# Substitutions in an antibody Fv directed at a TrfB transcriptional repressor domain-containing protein

The site addressed here sets a mixed chemical problem. Its helices present nonpolar side chains beside acidic and basic ones, and nearby loops add further polar and nonpolar surface. A binder must cover the greasy patches without stranding charge, and must give the charged groups suitable partners. The target is the TrfB transcriptional repressor protein domain-containing protein from Pseudomonadota, and the binder is an antibody Fv with chains VH and VL. Structures and outcomes alike are computed, not measured: the effect of each substitution is inferred from how a structure prediction model rates the interface.

Target sequence: MQPLADMYRLPEEDFIRVADQTRMKERSLQVAREVLVEGRGLSEVGERHGMKRQQVLAIRNRFFAEYLQSSMFPPKWVRATVCAPQDLLEKFMVEVEQERIKYFSQKEG

Starting design: VH: QVQLVQSGAEVKKPGASVKVSCKASGYGLSNRLIHWVRQAPGQRPEWMGWIFPVFNLTKYSQKFQDRVNLTRDTSASTVFMELINLRFEDTAIYYCIRDSDVPPWGQGTLVTVSS VL: EIVLTQSPLSLPVTLGQPASISCRSSQDLLHSYGIYLLNWFQQRPGQSPRRLIYKASNRASGVPDRFSGSGSGTDFTLRISRVEAEDIGVYYCMQDLSLTFTFGQGTRLEIK

Here is the predicted structure of the unmutated complex.
């Protein structure tokens, strides 16, 4: 739950690159930026913009889906930063890449 | 259909400043990344900076950071590039660019710096 | 700063023959999984530059299929399979990896 919220953070340059391509309106972009770039909580942002938490969540998810698509990631993937033994990370990264290849080579079925 | 339209050519003296406007026909620029690039005669294009108007975010080339200012109007429908303390080598065509569009470049604004 | 170095700087070509232009970057241009942020532009005399290729190998809309881009990492190539008279102009590679633009020196393509 809380670790998942941190997995939706974006660097500002990645946000701008996606925002330039989207058809989302200015208010939704401001909401998305506050959540994804500034790391503000969903309820906090909702109060700032007169929106329910679920509306803020929908905006975040819509924007993040566009980020995943434009960056050649499968849908519903997330970002994470970890500190771990090198060998474990290397094995994990191989598995992650295999899943990415599988998705993009196999869109049917 | 969106086209970037820039203000007309300018003739300036050394030490003066120039402000070039860029506007999209039909739609606003508020949620679009607008780059500015210039090209002096016979030279490669040089990137000057970008503005993302909705958040009033800017980034400048190290070469120009002390002399260029990128701004927007209140509605964020027009963006501006101001270059101060003009020198002879600033004679160039200045372009605004909306990288995601076709065509992505404005028509260009010739700025001539002469005594 | 990312530096792009083109070769050759001048390229005389006979009509109907192939042409090839090289661009080398001082840094890897990988953005994400197989996406390299390297562009090729064509500038005809008296005109603004026109994008031919984006993301190293994708032709922009309306660009003839005689133009192709290839490469990865730091080394990229623009190819014209059969040069036509309207291809005269200057060709630039450009990178936009950190939302900043750097252009190569340009390659002047001329018909012999």
């Amino acid at each position: 739950m809380q670790p998942l919220a941190d997995m939706y953070r974006l660097p500002e340059e990645d946000f701008i690159r996606v925002a330039d391509q989207t058809r989302m309106k200015e208010r939704s972009l401001q909401v998305a930026r506050e959540v994804l770039v500034e790391g503000r909580g969903l309820s906090e942002v909702g109060e700032r913009h007169g929106m329910k938490r679920q509306q803020v969540l929908a905006i975040r998810n819509r924007f993040f889906a566009e980020y995943l698509q434009s960056s050649m990631f499968p849908p519903k993937w997330v970002r994470a930063t970890v500190c771990a033994p090198q060998d474990l990370l290397e094995k994990f990264m191989v598995e992650v890449e295999q899943e990415r290849i599988k998705y993009f080579s196999q869109k049917e079925g | 259909q969106v086209q970037l339209v820039q203000s007309g050519a300018e003739v300036k003296k050394p030490g003066a400043s120039v402000k070039v406007s860029c506007k999209a026909s039909g739609y606003g620029l508020s949620n679009r990344l607008i780059h500015w690039v210039r090209q002096a005669p016979g030279q490669r294009p040089e990137w000057m900076g970008w503005i993302f108007p909705v958040f009033n975010l800017t980034k400048y080339s190290q070469k120009f950071q002390d002399r260029v200012n990128l701004t927007r109007d209140t509605s964020a429908s027009t963006v501006f590039m101001e270059l101060i303390n003009l020198r002879f080598e600033d004679t160039a065509i200045y372009y605004c660019i909306r990288d995601s569009d076709v065509p992505p470049w404005g028509q260009g604004t010739l700025v001539t710096v002469s005594s | 700063e990312i530096v792009l170095t083109q070769s050759p700087l001048s390229l005389p070509v006979t009509l109907g023959q192939p042409a090839s232009i090289s661009c080398r970057s001082s840094q890897d241009l990988l953005h994400s999984y197989g996406i390299y942020l390297l562009n090729w532009f064509q500038q005809r005399p008296g005109q603004s530059p026109r994008r031919l290729i984006y993301k190293a190998s994708n032709r922009a809309s309306g660009v003839p299929d005689r133009f192709s881009g290839s490469g990865s990492g730091t080394d990229f190539t623009l190819r014209i399979s059969r040069v036509e008279a309207e291809d005269i102009g200057v060709y630039y590679c450009m990178q936009d990896l950190s939302l900043t633009f750097t252009f190569g020196q340009g390659t002047r393509l001329e018909i012999k």

Numbering runs sequentially along each chain. In the starting model, VH Phe52 and Phe55 cover nonpolar parts of the target helices around Ile16, Ala19, Phe15 and Leu29. VH Ser30 meets target Glu26, VH Lys59 pairs with target Glu13, and the third VL loop lies against target Arg17. This design is the first current lead.

1. The first design carries VL L30Q, in the first VL loop. Leu30 has no steady contact with the target. The substitution is likely a setback, and the starting design stays the current lead. Gln30 makes no steady contact either, so the contacts do not explain the predicted loss.

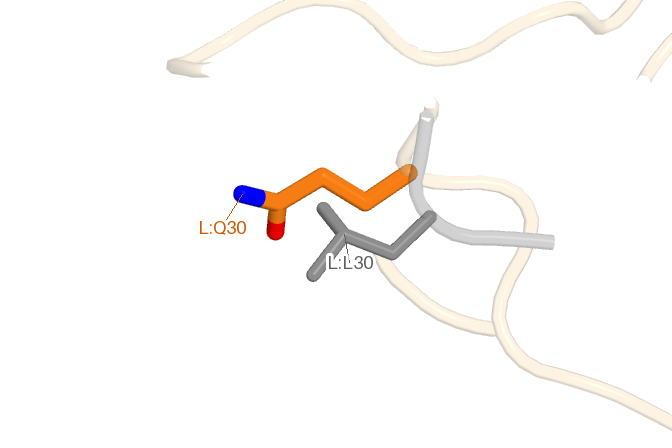
Close-up of VL L30Q, with the old side chain gray and the new one orange; no target residue, which would be blue, is close enough to be drawn. Dashes in these pictures mark polar contacts in a single prediction; the text counts only contacts that most of the models share.

2. The second design combines VH L33W/W50Y/F52W with VL Y33K. VH Leu33 packs on target Ile16 and Asp20 and also bonds to Asp20 through its backbone; Trp50 packs on Ile16, and Phe52 on Ile16, Ala19 and Asp20. VL Tyr33 packs on target Phe73, Glu97 and Arg100. With these substitutions, the predicted hold of the binder on the target loosens greatly, and the lead is kept. The model finds no placement it trusts, so new contacts cannot be read. Crowding by the larger tryptophans is one possible reason, but the four changes are not separated.

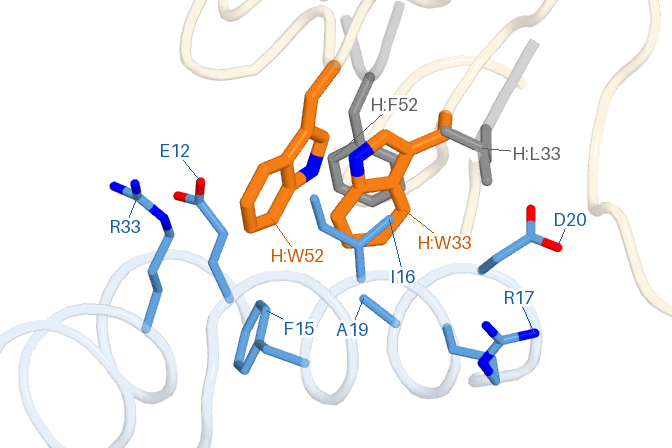
Close-up of VH F52W and L33W, the variant laid onto the earlier design's pose, with target Phe15, Ile16, Ala19 and Asp20 among the residues drawn.

3. VL S98G changes the third VL loop, where Ser98 only grazes target Glu13 and Arg17. The variant was built from the current lead. Toward the target, it is predicted to be much the weaker binder, so the lead does not change. Its pose is too uncertain to give contacts. Glycine removes a polar side chain and makes the loop more flexible, which may matter more than the slight original contact suggests.

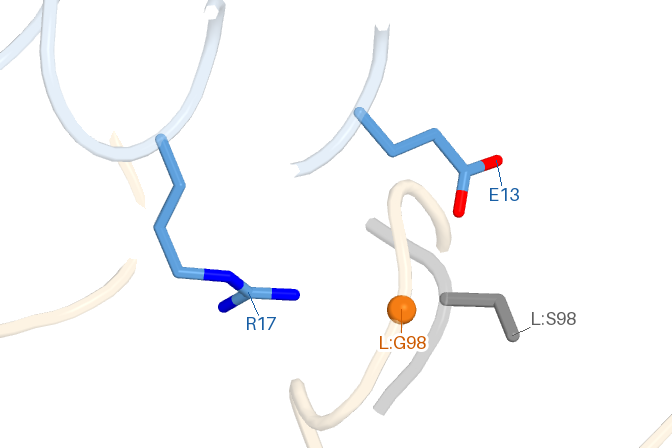
Close-up of VL S98G, the variant laid onto the earlier design's pose, with target Glu13 and Arg17.

4. The next design joins VH F52I to VL Y33G/D96E/L97Q. VH Phe52 packs on target Ile16, Ala19 and Asp20, and VL Tyr33 on Phe73, Glu97 and Arg100. VL Asp96 and Leu97 each bond to target Arg17 through their backbones. Our model estimated that the combination strongly diminished binding; the lead stands. It offers no dependable view of the new interface. Two aromatic side chains are lost at once, a plausible cost, though no single change can be blamed.

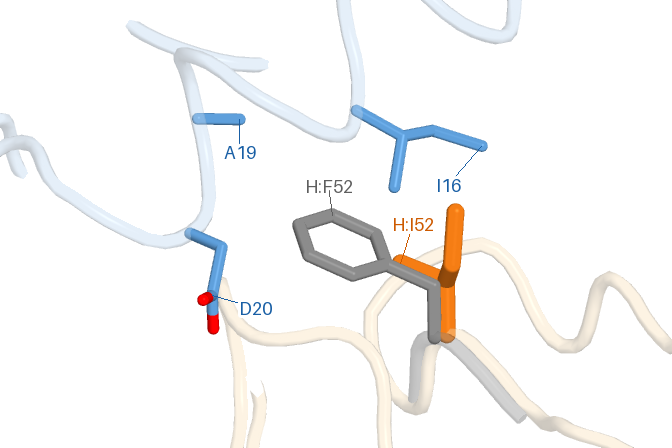
Close-up of VH F52I, the variant laid onto the earlier design's pose, with target Ile16, Ala19 and Asp20.

5. VH F52D/S100Q again alters Phe52, which packs on target Ile16, Ala19 and Asp20, together with Ser100 in the third VH loop, which lightly touches target Gln21. What F52D/S100Q does, basically, is reduce predicted binding by a wide margin, and the lead is retained. No contacts can be assigned with confidence. An acidic group at position 52 would face a nonpolar surface and a nearby aspartate, a likely penalty, but the share of S100Q is unknown.

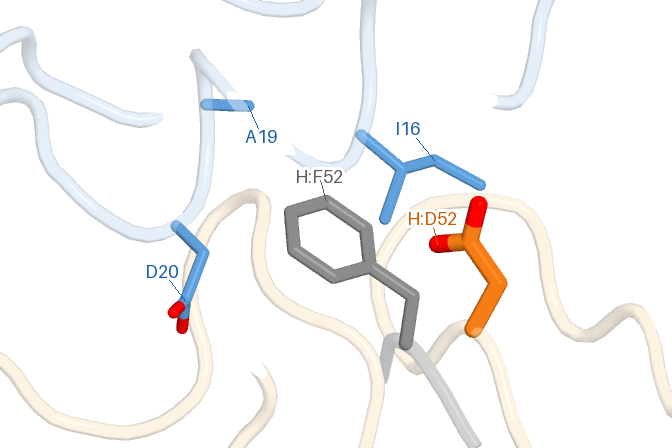
Close-up of VH F52D, the variant laid onto the earlier design's pose, with target Ile16, Ala19 and Asp20.

6. Here VH N31M/F52Y/F55Y is combined with VL L97N. VH Asn31 bonds to the backbone of target Met24 and packs on Leu29. Phe52 packs on Ile16, Ala19 and Asp20, while Phe55 packs on Phe15, Leu29, Gln30 and Arg33. VL Leu97 bonds to target Arg17 through its backbone. The combination is likely a severe setback, and the lead remains in place. The predicted arrangement is unreliable. Methionine cannot replace the hydrogen bonding of the asparagine side chain, one possible contributor among four.

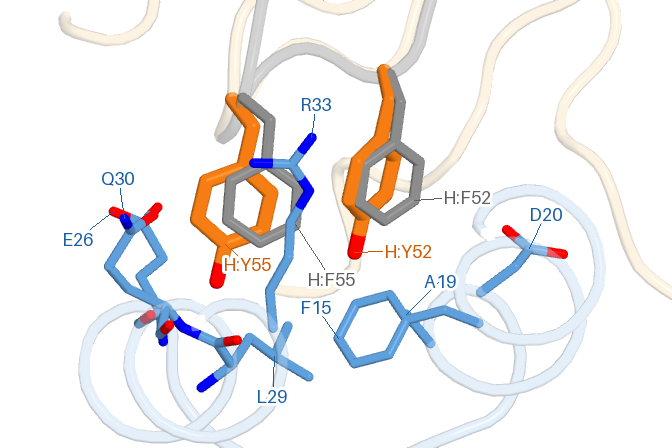
Close-up of VH F55Y and F52Y, the variant laid onto the earlier design's pose, with target Phe15, Ala19, Asp20 and Leu29 among the residues drawn.

7. VH F55Y is now made alone. Phe55, in the second VH loop, packs on target Phe15, Leu29, Gln30 and Arg33. With F55Y, the predicted hold of the binder on the target loosens greatly, and the lead is unchanged. The model does not settle on a firm pose. Tyrosine keeps the aromatic ring but adds a polar hydroxyl, which probably suits this largely nonpolar contact poorly. This single change is enough for a large predicted loss, although the other changes in the previous design may also have contributed there.

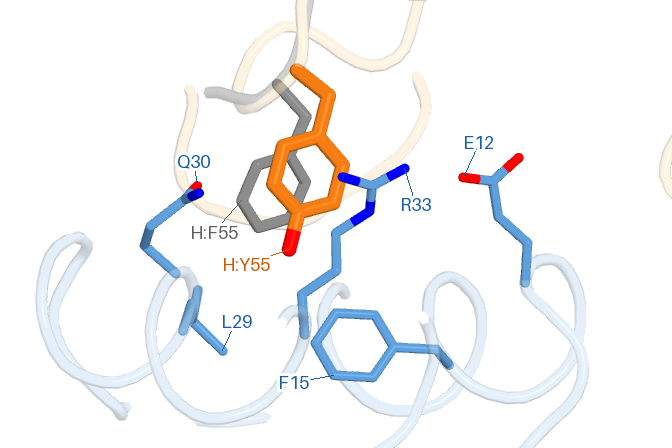
Close-up of VH F55Y, the variant laid onto the earlier design's pose, with target Phe15, Leu29, Gln30 and Arg33 among the residues drawn.

8. VH V54R is paired with VL Y33F. VH Val54 packs on target Glu26, and VL Tyr33 on Phe73, Glu97 and Arg100. The variant was built from the current lead. Toward the target, it is predicted to be far the weaker binder and is not carried forward. Its contacts cannot be resolved. Arginine near a glutamate looks favorable by charge, and phenylalanine keeps the aromatic ring, so simple chemistry does not account for the loss.

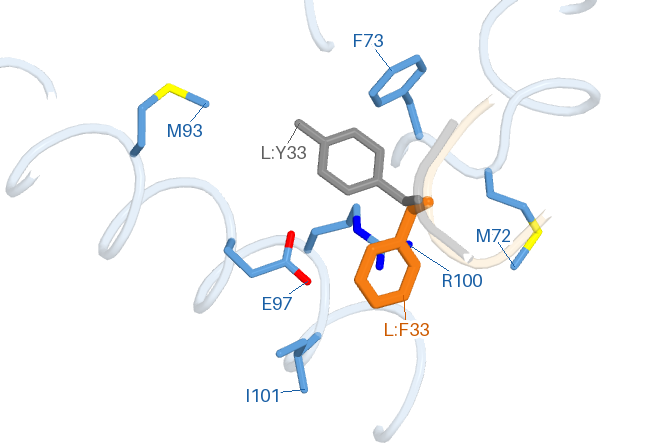
Close-up of VL Y33F, the variant laid onto the earlier design's pose, with target Met72, Phe73, Glu97 and Arg100 among the residues drawn.

9. VH R32K is a single change in the first VH loop, where the Arg32 side chain bonds to the backbones of target Asp20 and Thr22. Our model estimated that R32K boosted binding, and this design becomes the current lead. Lys32 only skims Asp20 in the new model, so the contacts do not explain the gain. Positive charge is at least preserved beside that aspartate.

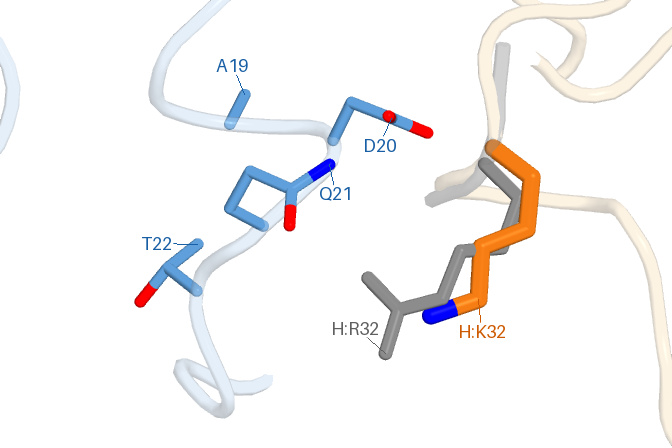
Close-up of VH R32K, with target Ala19, Asp20, Gln21 and Thr22.

10. Built on the new lead, this design has VH N31R/L57D and VL S32Y/Y33W. In the lead, VH Asn31 lightly touches several target residues, including Met24 and Glu26, and Leu57 packs on Glu12. VL Ser32 bonds to the backbone of target Ser71 and packs on Ser71 and Phe73; Tyr33 packs on Met72, Arg100 and Phe104. What the combination does, basically, is sharply reduce predicted binding, so the lead is kept. VH Arg31 bonds to the backbones of target Thr22 and Met24, and VL Trp33 gains contacts that include Arg17 and Tyr67. However, VH Asp57 lies near Glu12 as well as pairing with Arg33, and the salt bridges from VH Lys59 to Glu13 and VH Arg98 to Asp20 disappear. Loss of these charge pairs may outweigh the new contacts.

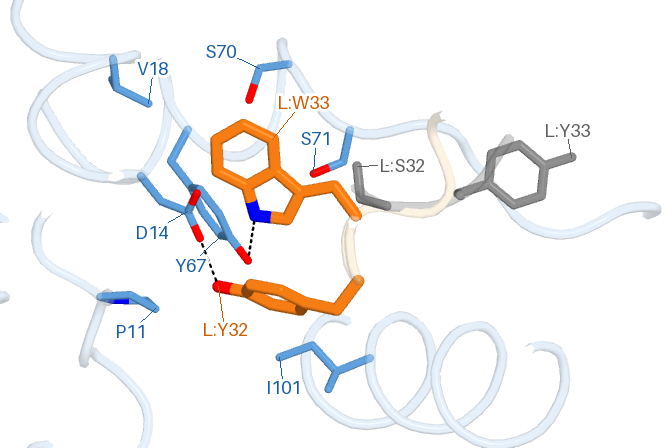
Close-up of VL Y33W and S32Y, the old binder laid onto the new pose, with target Asp14, Val18, Tyr67 and Ser71 among the residues drawn.

11. VH L33K/F55D/K59M is joined by VL Y33F. VH Leu33 packs on target Ile16 and Asp20 and bonds to Asp20 through its backbone. Phe55 packs on Phe15, Leu29, Gln30 and Arg33, and Lys59 forms a salt bridge with Glu13. VL Tyr33 packs on Met72, Arg100 and Phe104. The combination is likely a major setback, and the lead stays. The resulting pose cannot be trusted. Placing charge at two largely nonpolar VH contacts is a probable problem, though the changes were not tested apart.

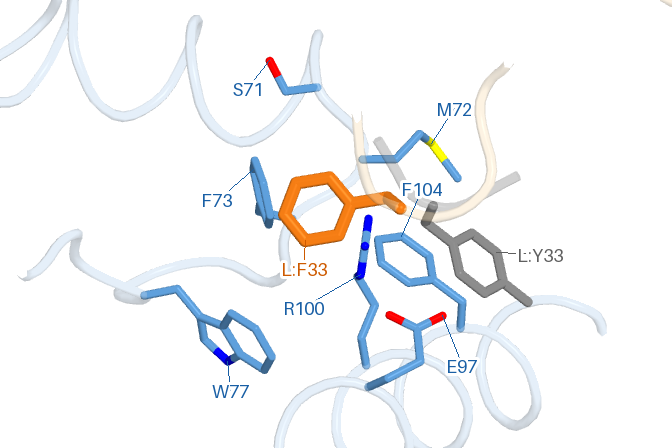
Close-up of VL Y33F, the variant laid onto the earlier design's pose, with target Met72, Phe73, Arg100 and Phe104 among the residues drawn.

12. This design contains VH G28N/S30N and VL H31L/S98H. VH Gly28 has no steady target contact, while Ser30 bonds to target Glu26. VL His31 slightly touches Arg17 and Ser71, and Ser98 slightly touches Glu13 and Arg17. With these substitutions, the predicted hold of the binder on the target tightens, and the design becomes the current lead. VH Asn28 and Asn30 both bond to Glu26, and VL His98 bonds to and packs on Glu13, even as VH Lys59 loses its salt bridge there. Polar partners for the two glutamates may explain the gain, which belongs to the group.

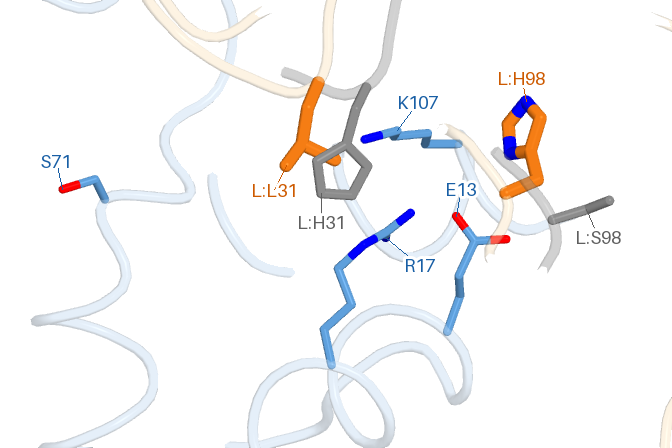
Close-up of VL H31L and S98H, with target Glu13, Arg17, Ser71 and Lys107.

13. VH S100R returns to the third VH loop, where Ser100 makes slight contact with target Asp20 and Gln21. The variant was built from the current lead. Toward the target, it is predicted to be the weaker binder, and the lead does not move. Arg100 packs on Gln21. Its charge might have been expected to suit nearby Asp20, so the contacts leave the loss unexplained.

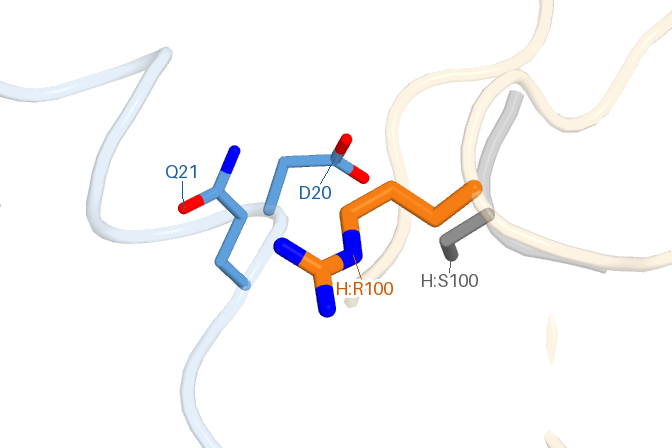
Close-up of VH S100R, with target Asp20 and Gln21.

14. VH N31H/F55L changes two contact residues. Asn31 bonds to the backbone of target Met24 and packs on Glu26; Phe55 packs on Phe15, Ala19, Leu29 and Arg33. Our model estimated that the pair diminished binding, leaving the lead in place. His31 keeps the bond to Met24, but Leu55 packs only on Leu29 and Gln30, and VH Asn28 and Asn30 lose their bonds to Glu26. The smaller, non-aromatic leucine probably covers less of the helix surface, but N31H may share the cost.

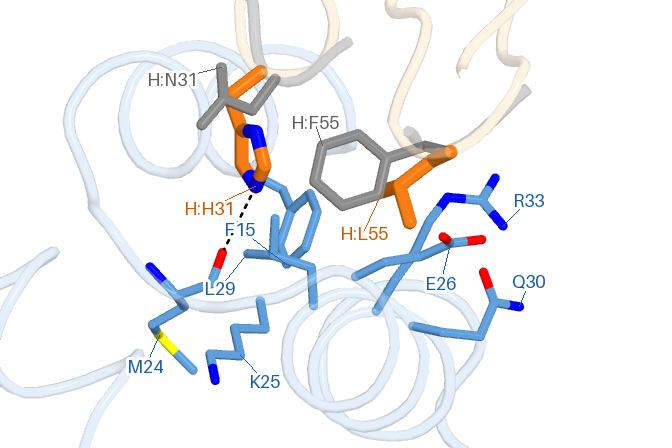
Close-up of VH F55L and N31H, the old binder laid onto the new pose, with target Phe15, Met24, Glu26 and Leu29 among the residues drawn.

15. VH N30S/K32R/V54I/V102H spans all three VH loops. Asn30 bonds to and packs on target Glu26, Lys32 bonds to the backbone of Thr22, and Val54 packs on Glu26 and Gln30. Val102 has no steady contact. What this set does, basically, is leave predicted binding about as it was, and the lead is retained. Ser30 still bonds to Glu26, Arg32 reaches the backbones of Asp20 and Thr22, and Ile54 packs on Glu26 and Leu29. These are conservative replacements at the contact positions, consistent with little net change, although opposing effects could be hidden.

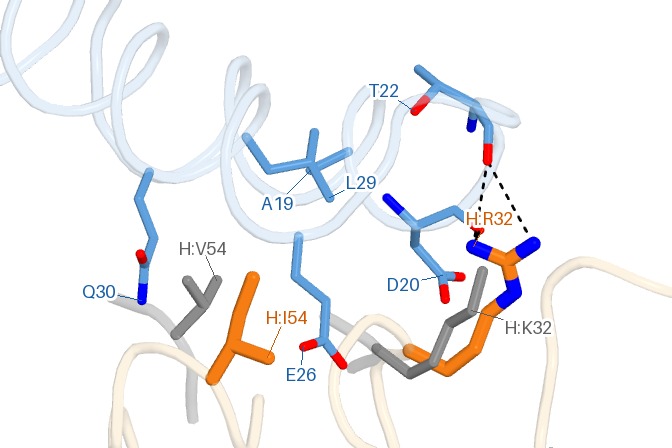
Close-up of VH V54I and K32R, with target Asp20, Thr22, Glu26 and Leu29 among the residues drawn.

16. VH D99N is combined with VL Y33P. VH Asp99 has no steady target contact, while VL Tyr33 shares a backbone-to-backbone hydrogen bond with target Phe73. The combination is likely an improvement, and it becomes the current lead. VH Asn99 still makes no steady contact, whereas VL Pro33 packs on target Pro75. This nonpolar contact may help, but the gain cannot be divided between the two substitutions.

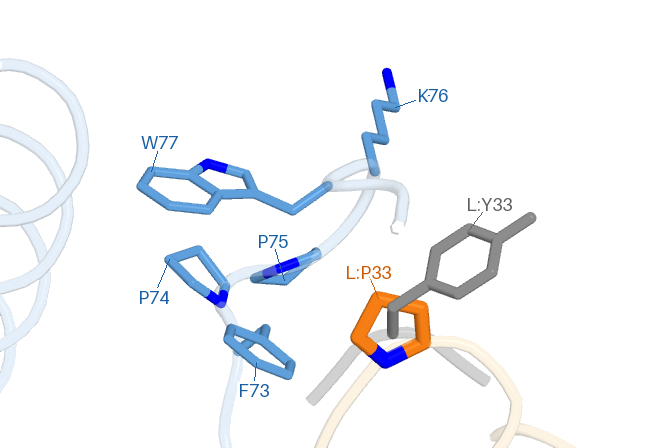
Close-up of VL Y33P, with target Phe73, Pro74, Pro75, Lys76 and Trp77.

17. VH N30D/N31I/K32R is joined by VL H98S. VH Asn30 bonds to and packs on target Glu26, and Asn31 and Lys32 bond to the backbones of Met24 and Thr22. VL His98 bonds to and packs on Glu13. With these substitutions, the predicted hold of the binder on the target loosens, and the lead stays. VH Asp30 has no steady contact, Ile31 packs on Glu26 and Leu29, Arg32 barely reaches Asp20 and Thr22, and VL Ser98 keeps only a slight contact with Glu13. Repulsion between VH Asp30 and Glu26 is a likely contributor, not an isolated cause.

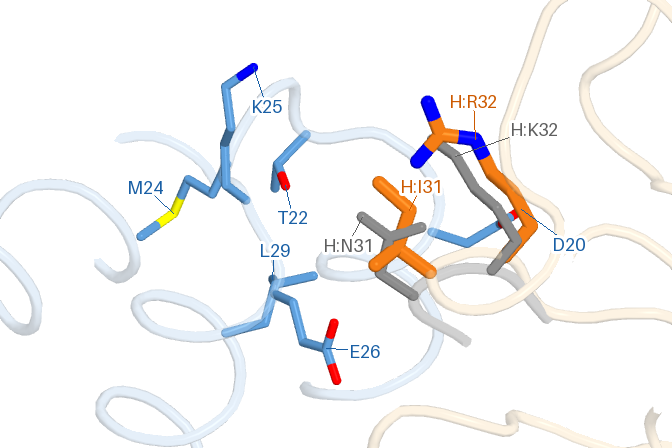
Close-up of VH N31I and K32R, with target Asp20, Thr22, Met24, Glu26 and Leu29 among the residues drawn.

18. VH N28R/F55L pairs a change at Asn28, which slightly touches target Glu26, with one at Phe55, which packs on Phe15, Ala19, Leu29 and Arg33. The variant was built from the current lead. Toward the target, it is predicted to be the weaker binder, and it is not adopted. Arg28 finds no steady contact, while Leu55 packs on Phe15, Leu29 and Gln30 but gives up Ala19 and Arg33. Replacing an aromatic ring with a smaller side chain again offers a reasonable, unisolated explanation.

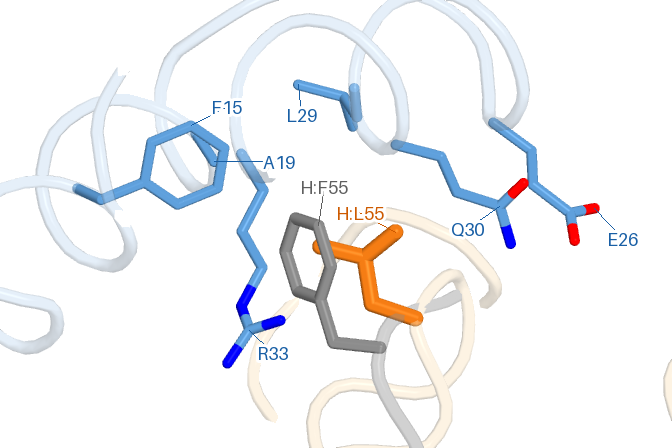
Close-up of VH F55L, with target Phe15, Ala19, Leu29 and Arg33 among the residues drawn.

The overall best is the design with VH D99N and VL Y33P, which also carries VH G28N/S30N/R32K and VL H31L/S98H. It is predicted to bind far better than the starting design, with a confidently modelled interface.

Final design: VH: QVQLVQSGAEVKKPGASVKVSCKASGYNLNNKLIHWVRQAPGQRPEWMGWIFPVFNLTKYSQKFQDRVNLTRDTSASTVFMELINLRFEDTAIYYCIRNSDVPPWGQGTLVTVSS VL: EIVLTQSPLSLPVTLGQPASISCRSSQDLLLSPGIYLLNWFQQRPGQSPRRLIYKASNRASGVPDRFSGSGSGTDFTLRISRVEAEDIGVYYCMQDLHLTFTFGQGTRLEIK

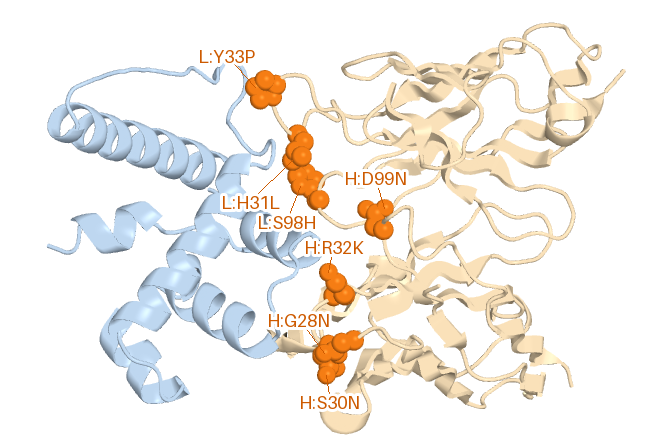
The whole final complex, with the target pale blue, the binder pale orange, and the side chains that differ from the start shown as orange spheres.

For this target, the predictions favor a nonpolar aromatic anchor in the second VH loop. Phe55 has the clearest support: tyrosine alone causes a large predicted loss, and leucine appears in two weaker designs. Phe52 also covers the helix, and every design that replaces it loses heavily, but always alongside other changes. Leu33 likewise appears best left nonpolar and modest in size, with the same reservation.

Around this core, polar side chains suit the acidic and backbone groups. Asparagine or serine at VH 30 can bond to target Glu26, whereas aspartate there brings like charge. Asn31 reaches the Met24 backbone, and none of its replacements appears in an improved design. Lysine is favored over arginine at VH 32 in the direct comparison, though the contacts do not show why. VH Arg98 pairs with target Asp20 and was never varied.

On VL, position 98 matters more than its first slight contact implies: glycine alone is costly, while histidine meets target Glu13 in an improved group. Proline at VL 33 accompanies another gain, but its own effect is unresolved. Leu97 holds target Arg17 through its backbone, and both designs that change it lose.

What to avoid, on these predictions, is a polar group on the Phe55 ring, acidic side chains facing target glutamates, arginine at VH 100, and glutamine at VL 30. The last two are disfavored by single substitutions whose losses remain unexplained.